# Designing a Minibinder for a NUDIX Hydrolase

The target is a NUDIX hydrolase from Acidobacteriota, or possibly one domain of it. Its binding site centers on exposed β-strands, bordered by loops and arginine-rich helices.

Target sequence: MLRRLLAGLWRGAPRFVRRAGVWLTQPRFRVTAGAVVRDERGRVLLLRHVLRKGSGWGIPGGFLRAGEQPEEAVRREVREETGLELESVGLVFVRALGGVRQVEVIFRASMRAEALARLERSFEIDRAEWFAPAELPEGLSRDQRRIISRALDTSANPTE

Starting design, an 86-residue minibinder: DEEDEEDEEEEDEDYEEELKEYAEKFKGEGVFEDDDDDVFVLTAKQFEGFLKFMKKMGYQFYDDTEYINYYAFKRFYNYLKELNEQ

This is the structural model for those sequences.
Amino acid sequence: MLRRLLAGLWRGAPRFVRRAGVWLTQPRFRVTAGAVVRDERGRVLLLRHVLRKGSGWGIPGGFLRAGEQPEEAVRREVREETGLELESVGLVFVRALGGVRQVEVIFRASMRAEALARLERSFEIDRAEWFAPAELPEGLSRDQRRIISRALDTSANPTE
Amino acid sequence: DEEDEEDEEEEDEDYEEELKEYAEKFKGEGVFEDDDDDVFVLTAKQFEGFLKFMKKMGYQFYDDTEYINYYAFKRFYNYLKELNEQ
Repeated sequence: MLRRLLAGLWRGAPRFVRRAGVWLTQPRFRVTAGAVVRDERGRVLLLRHVLRKGSGWGIPGGFLRAGEQPEEAVRREVREETGLELESVGLVFVRALGGVRQVEVIFRASMRAEALARLERSFEIDRAEWFAPAELPEGLSRDQRRIISRALDTSANPTE
Repeated sequence: DEEDEEDEEEEDEDYEEELKEYAEKFKGEGVFEDDDDDVFVLTAKQFEGFLKFMKKMGYQFYDDTEYINYYAFKRFYNYLKELNEQ
């Protein structure tokens, strides 16, 4: 009953109102930004979060803040988690995950290995380590392995 | 996706046709495929193009960056996949 009334009003609305209404009623997908960070030896930076499910290992990243661009978010997350700055940050791919209503923006970035040696522990991160791609920690999820493999194997083209 | 309601076809058709035409600019670039059929992956180039299109249509990803138009993202991916399969 209420839906039929609202549908009638909706069909009579101008285009800009209908477009805004569609935007407001769509499922809200939260955006995260993450980085596959490499050192000069080609190792990958992984962080172990105390509260993350499974082993806790994963690439650095987190949710975007309001008004924040994805690159800004990943730089901020790495800075907050490690105290360090990323270099050579470039977008590699983006995943939309319907099941959890998230969009993940994935970058490839670099950092010097020696910078990590001065890492101070944070409340949320109990370990930060460099791993060779062939020697990723056993508890690292299959999904995280796929993200890393995809970021390392291609510049931005699935056929290359 | 393919579940558009009949009452909304005209607005969806304008939007959808423009998106299809835009996707043609990326013909031949291939797509990442995932085991999970609820996961859609765009390359950096494809995603940057998607954002430009959404901005042209009056949707701004980065001005209110917590949210994205999932259905447009999914449709864009599906058009790219169709073009790649020729």

Every structure and outcome here comes from computer prediction, with nothing measured in the laboratory.

The binder's first strand initially pairs with the target strand around Val94 and Ala96, while its second lies along target Arg28 to Val31. Each design makes one swap in the current lead, the best design so far, beginning with the starting sequence.

## Design 1: Y70H

Following Y70H, predicted binding to the target is reduced. Tyr70, in the binder's third helix, rests against target Phe29, Ala96 and Gly98, whereas histidine keeps only Phe29. Elsewhere, binder Ile68 gains target Val31 and binder Phe32 loses target Pro158. The smaller, more polar ring probably cannot cover this nonpolar patch, and the starting design remains the lead.

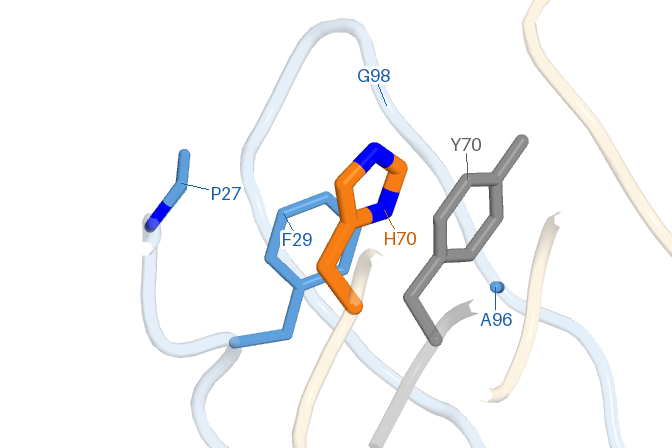
Y70H beside target Pro27, Phe29, Ala96 and Gly98, with the old side chain gray, the new one orange and target residues blue. Throughout, dashed lines are the polar contacts of just the one model drawn; the description keeps to bonds found in a majority of the models.

## Design 2: A44T

The A44T variant is predicted to engage the target far less strongly than the current lead. Ala44, in the binder's second helix, sits against target Leu91 and Val92 and forms a backbone hydrogen bond with Val92. With threonine, no reliable complex emerges. Backbones this close leave little room, so the branched side chain may crowd them apart. Alanine stays.

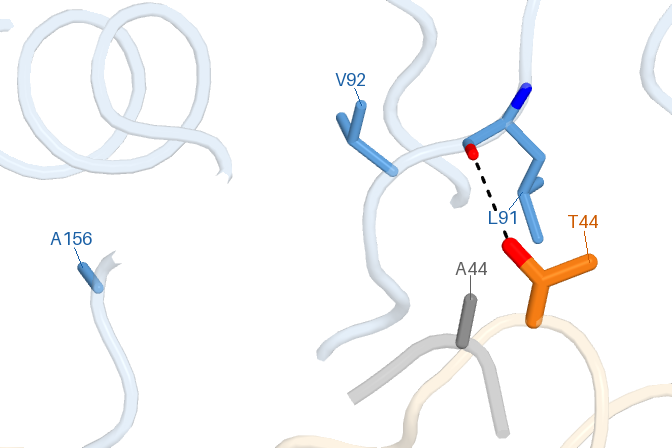
A44T near target Leu91, Val92 and Ala156.

## Design 3: V41Q

V41Q likely disfavors complex formation, and by a wide margin. Val41, on the binder's first strand, lies against target Phe93 and Arg95, but the glutamine variant cannot be placed on the target with confidence. Valine favors strand geometry and offers a compact nonpolar surface. A flexible, polar glutamine plausibly weakens both advantages, and valine is retained.

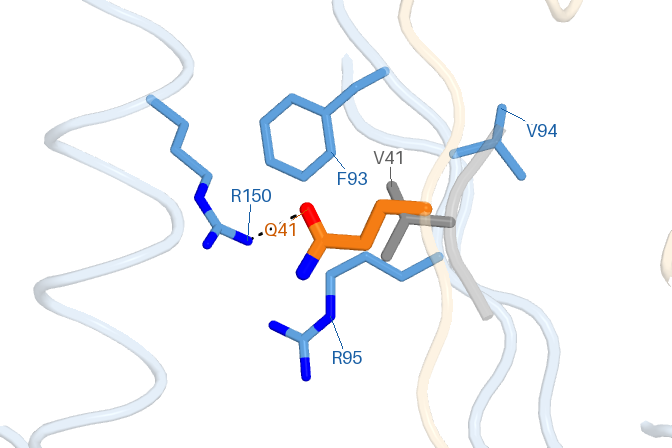
V41Q with target Phe93, Val94, Arg95 and Arg150.

## Design 4: L42M

Following L42M, modelled binding falls sharply. Leu42 continues the binder's first strand and makes a backbone hydrogen bond with target Val94; with methionine, the arrangement of the complex becomes uncertain. That bond alone does not explain the loss, since methionine has the same backbone. Leucine, which is kept, may help hold the strand in shape.

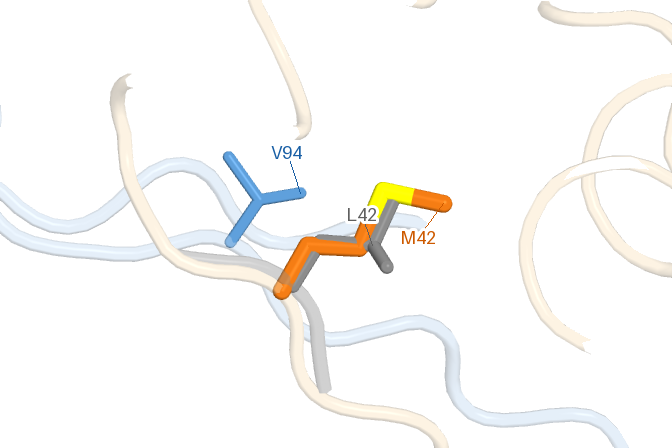
L42M beside target Val94.

## Design 5: E11A

The E11A variant is expected to engage the target about as strongly as the current lead. Glu11, in the binder's first helix, touches target Arg15 and forms salt bridges with Arg15, Arg18 and Arg19. Alanine makes no lasting contact, although binder Ile68 gains target Val31. Exposed salt bridges compete with water and may add little here. The lead is unchanged.

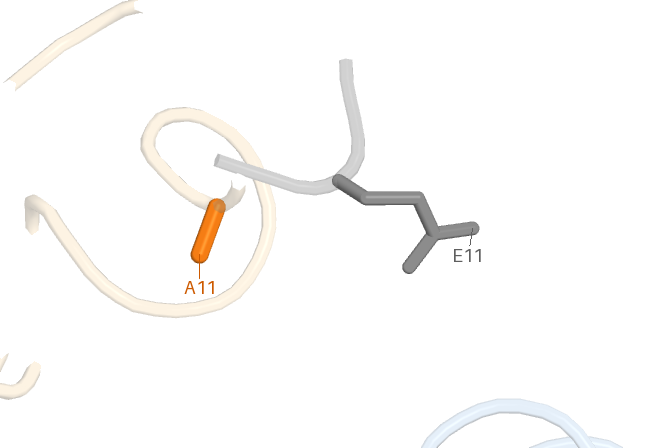
E11A with the old binder overlaid on the new pose, and no target residue near enough to draw.

## Design 6: V31S

V31S likely hinders complex formation severely. The binder's Val31 lies in a loop and only grazes target Pro158, yet serine leaves no dependable model of the complex. So faint a contact cannot account for the result. Valine may instead support the binder's own loop, and it stays.

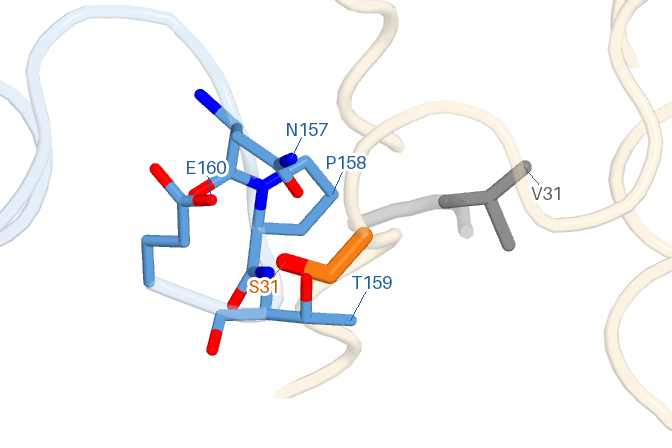
V31S overlaid on the earlier design's pose, near target Asn157, Pro158, Thr159 and Glu160.

## Design 7: T65N

Following T65N, predicted binding is enhanced. Thr65, in the loop before the binder's second strand, brushes target Val31 and Leu64, and asparagine just as lightly brushes target Leu64, Arg65 and Ala66.

The binder also shifts. Its Met57 gains a backbone hydrogen bond to target Arg18, and its Glu11 touches target Arg11 while giving up salt bridges to Arg15 and Arg19. Binder Tyr59 leaves target Trp23, and binder Asp34 approaches the like-charged target Asp143. These mixed changes offer no clear explanation, though asparagine may suit the loop's shape better. This design becomes the current lead.

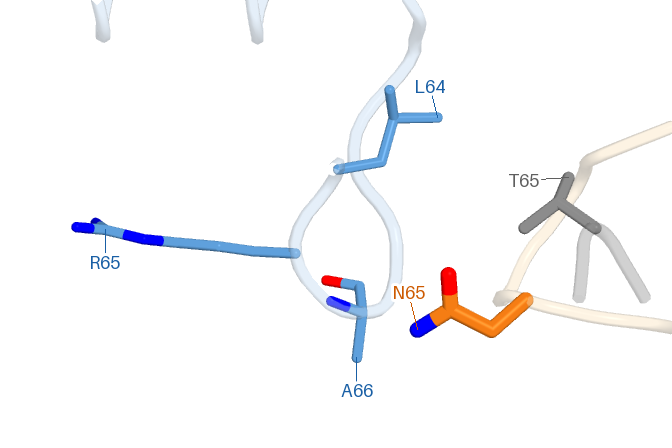
T65N near target Leu64, Arg65 and Ala66, with the old binder overlaid on the new pose.

## Design 8: F32E

The F32E variant is predicted to bind much less strongly than the current lead. Phe32, in a binder loop, lies against target Arg150 and Pro158. Glutamate keeps Arg150 and forms a salt bridge with it, but loses Pro158. The binder shifts, its first helix gaining salt bridges to target Arg11, Arg15 and Arg18. The added charge pairs apparently cannot offset the cost of putting a carboxylate in place of a nonpolar ring, so phenylalanine stays.

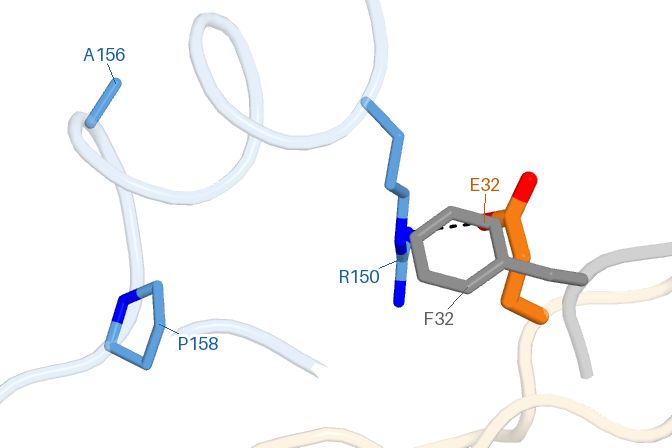
F32E with target Arg150, Ala156 and Pro158.

## Design 9: F40M

F40M likely works heavily against complex formation. Phe40, on the binder's first strand, makes a backbone hydrogen bond with target Ala96, and methionine preserves it. Some distant contacts disappear, including binder Met57 with target Arg18, but the local contacts leave the drop unexplained. The ring may brace the binder internally, and it is retained.

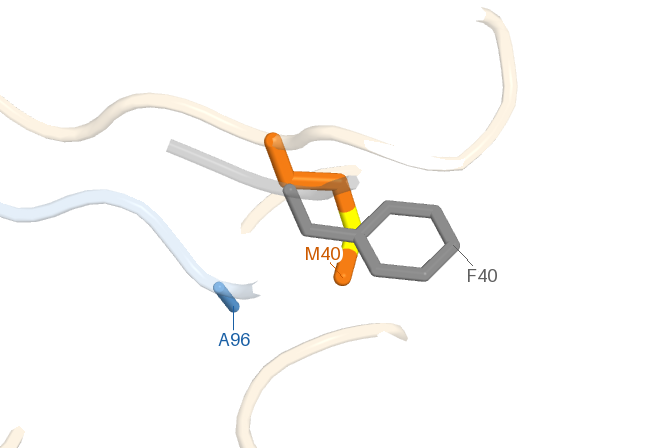
F40M beside target Ala96.

## Design 10: G58W

Following G58W, computed binding is greatly reduced. Gly58 lies in a binder loop that skims target Arg15, Arg18 and Arg19. With tryptophan, no convincing binding arrangement is found. The bulky indole may collide with the target helix, or the loop may need a backbone shape that favors glycine. The swap is discarded.

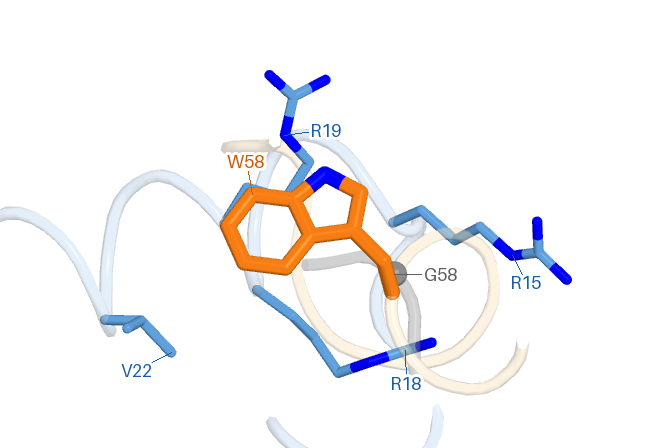
G58W overlaid on the earlier design's pose, near target Arg15, Arg18, Arg19 and Val22.

## Design 11: F32I

The F32I variant is expected to bind about as strongly as the current lead. Like glutamate at this loop position, isoleucine keeps target Arg150 and loses Pro158, while binder Val39 gains target Arg95. The different outcomes suggest that nonpolar character matters more than an aromatic ring or the proline contact.

Binder Glu11 and Met57 also lose their contacts with target Arg11 and Arg18, as they do with F32E and F40M, so those losses alone are unlikely to explain the earlier drops. The lead keeps Phe32.

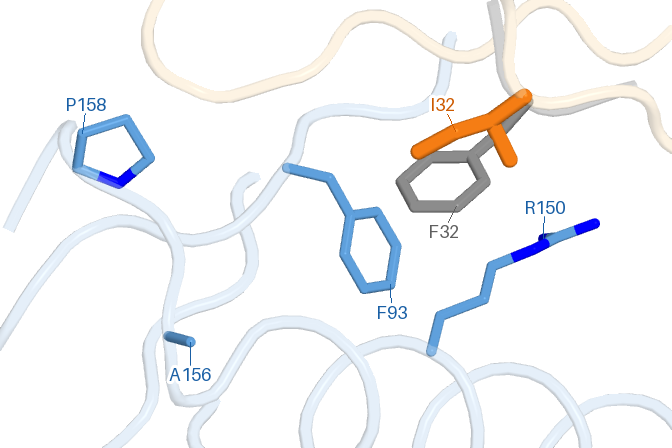
F32I with target Phe93, Arg150, Ala156 and Pro158.

## Design 12: Y67Q

Y67Q likely disfavors complex formation. Tyr67, on the binder's second strand, rests against target Trp23 and Arg28, and glutamine retains only Arg28. Binder Tyr59 regains Trp23, but binder Gln60 loses a hydrogen bond to target Arg19. A broad aromatic face probably fits between tryptophan and arginine better than a narrow amide does. Tyrosine stays.

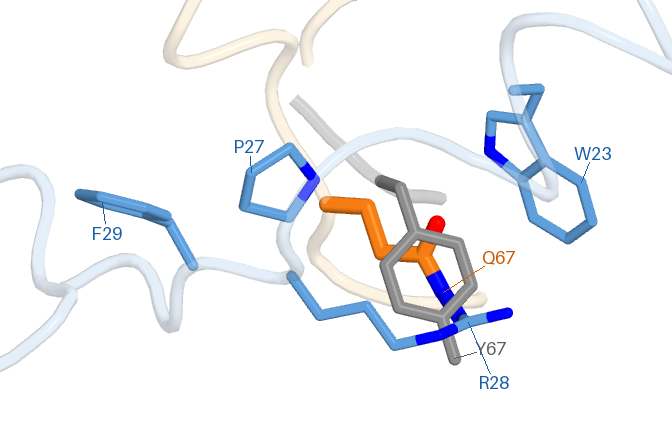
Y67Q with target Trp23, Pro27, Arg28 and Phe29.

## Design 13: N65F

Following N65F, modelled binding is enhanced. Where asparagine only skims target Leu64, Arg65 and Ala66, phenylalanine reaches from the binder loop to settle against target Gln69 and Pro70. Aromatic rings pack well on proline, so this firmer contact plausibly contributes.

The accompanying shift may help too: binder Asp14 forms a salt bridge with target Arg19, binder Val39 meets target Arg95, and binder Tyr59 returns to target Trp23. Binder Asp34 also moves away from the like charge of target Asp143. This design becomes the current lead.

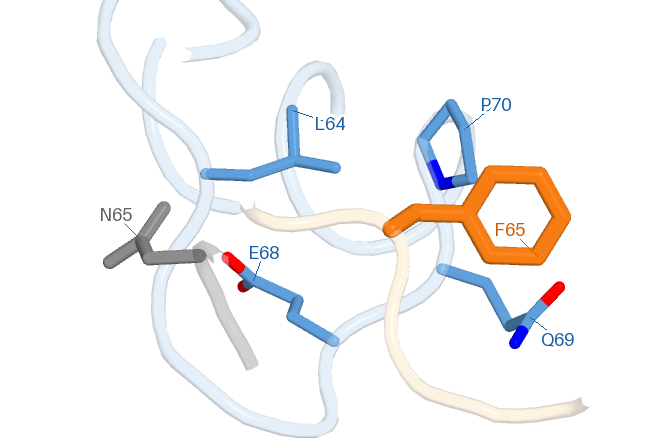
N65F near target Leu64, Glu68, Gln69 and Pro70, with the old binder overlaid on the new pose.

## Design 14: D34W

The D34W variant is predicted to engage the target about as strongly as the current lead. Asp34, in a binder loop, touches target Arg146 and forms a salt bridge with it. Tryptophan spreads across target Phe93, Arg95, Arg146 and Ile147 and hydrogen-bonds to Asp143. Meanwhile, binder Phe32 trades target Pro158 for Arg146, and binder Asp14 loses target Arg19. The wider packing may simply balance what is lost, and the swap is not carried forward.

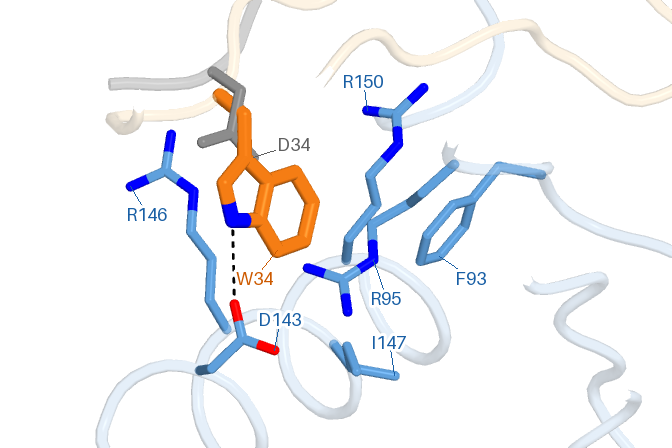
D34W among target Phe93, Arg95, Asp143, Arg146, Ile147 and Arg150.

## Design 15: Y70H

Y70H, now made alongside Phe65, likely disfavors complex formation to a large degree. In the current lead, the third helix's Tyr70 contacts target Pro27, Phe29, Ala96 and Gly98 and makes a backbone hydrogen bond with Pro27. Histidine still touches Pro27 and Phe29 but loses the rest. Binder Asp34 gains a salt bridge to target Arg95, while binder Asp38 and Val39 lose packing with target Gly98 and Arg95, respectively. As in Design 1, the smaller ring seems unable to span the patch, so tyrosine stays.

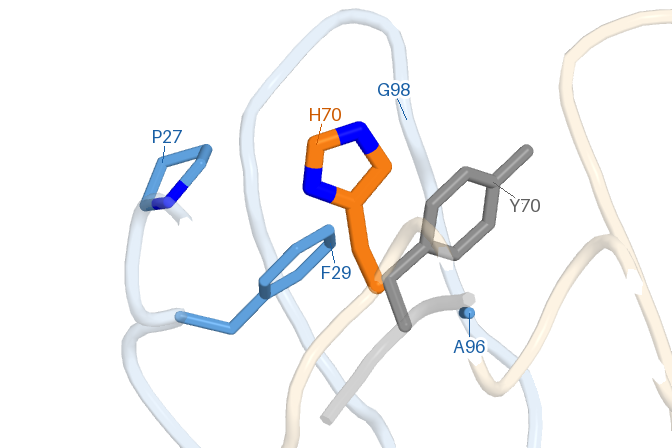
Y70H with target Pro27, Phe29, Ala96 and Gly98.

## Design 16: T43N

Following T43N, predicted binding is reduced. Thr43, at the end of the binder's first strand, rests on target Pro158. Asparagine loses this contact and only grazes target Val92 and Phe93. Threonine's methyl group and preference for strands probably suit this position better, and it is kept.

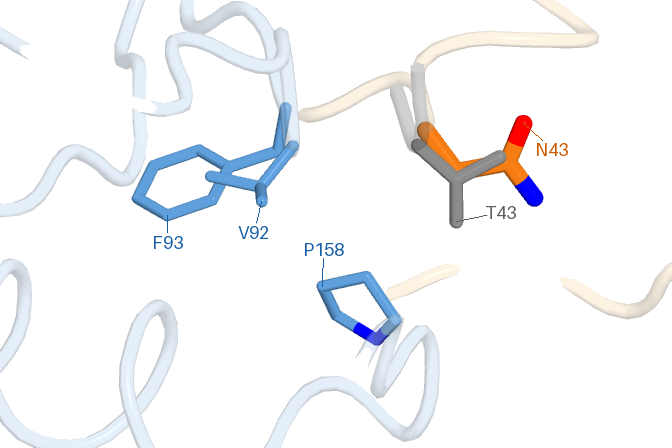
T43N near target Val92, Phe93 and Pro158.

## The final design

The best design overall is Design 13, which differs from the start only by T65F, reached through asparagine. It is predicted to bind far better than the starting design, and its interface is modelled with confidence.

Final sequence: DEEDEEDEEEEDEDYEEELKEYAEKFKGEGVFEDDDDDVFVLTAKQFEGFLKFMKKMGYQFYDDFEYINYYAFKRFYNYLKELNEQ

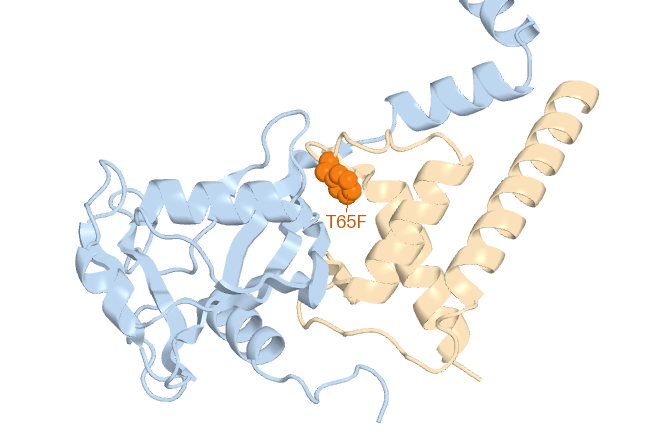
The whole final complex, with the target pale blue, the binder pale orange and the side chain that differs from the start as orange spheres.

## What this target wants from a binder

The predictions favor backbone pairing along both target strands. Binder Phe40, Leu42 and Ala44 bond to target Ala96, Val94 and Val92, while binder Glu66 and Ile68 bond to target Val31 and Phe29. Side chains matter even here: the preferred binder residues are compact, nonpolar Val41, strand-favoring Thr43 and small Ala44, with Phe40 and Leu42 rather than methionine.

Around this core, the models favor aromatic binder residues: Phe65 against target Gln69 and Pro70, Tyr67 beside target Arg28, and Tyr70 across target Phe29, Ala96 and Gly98. Binder position 32 accepts either phenylalanine or isoleucine against target Arg150.

In the binder, the predictions argue against polar swaps at 31 and 41, negative charge at 32, added bulk at 44 and 58, and smaller polar residues at 67 and 70. The salt bridges of binder Glu11 and Asp34 appear replaceable, so despite this target's many arginines, well-fitted packing seems a better guide than charge pairing alone.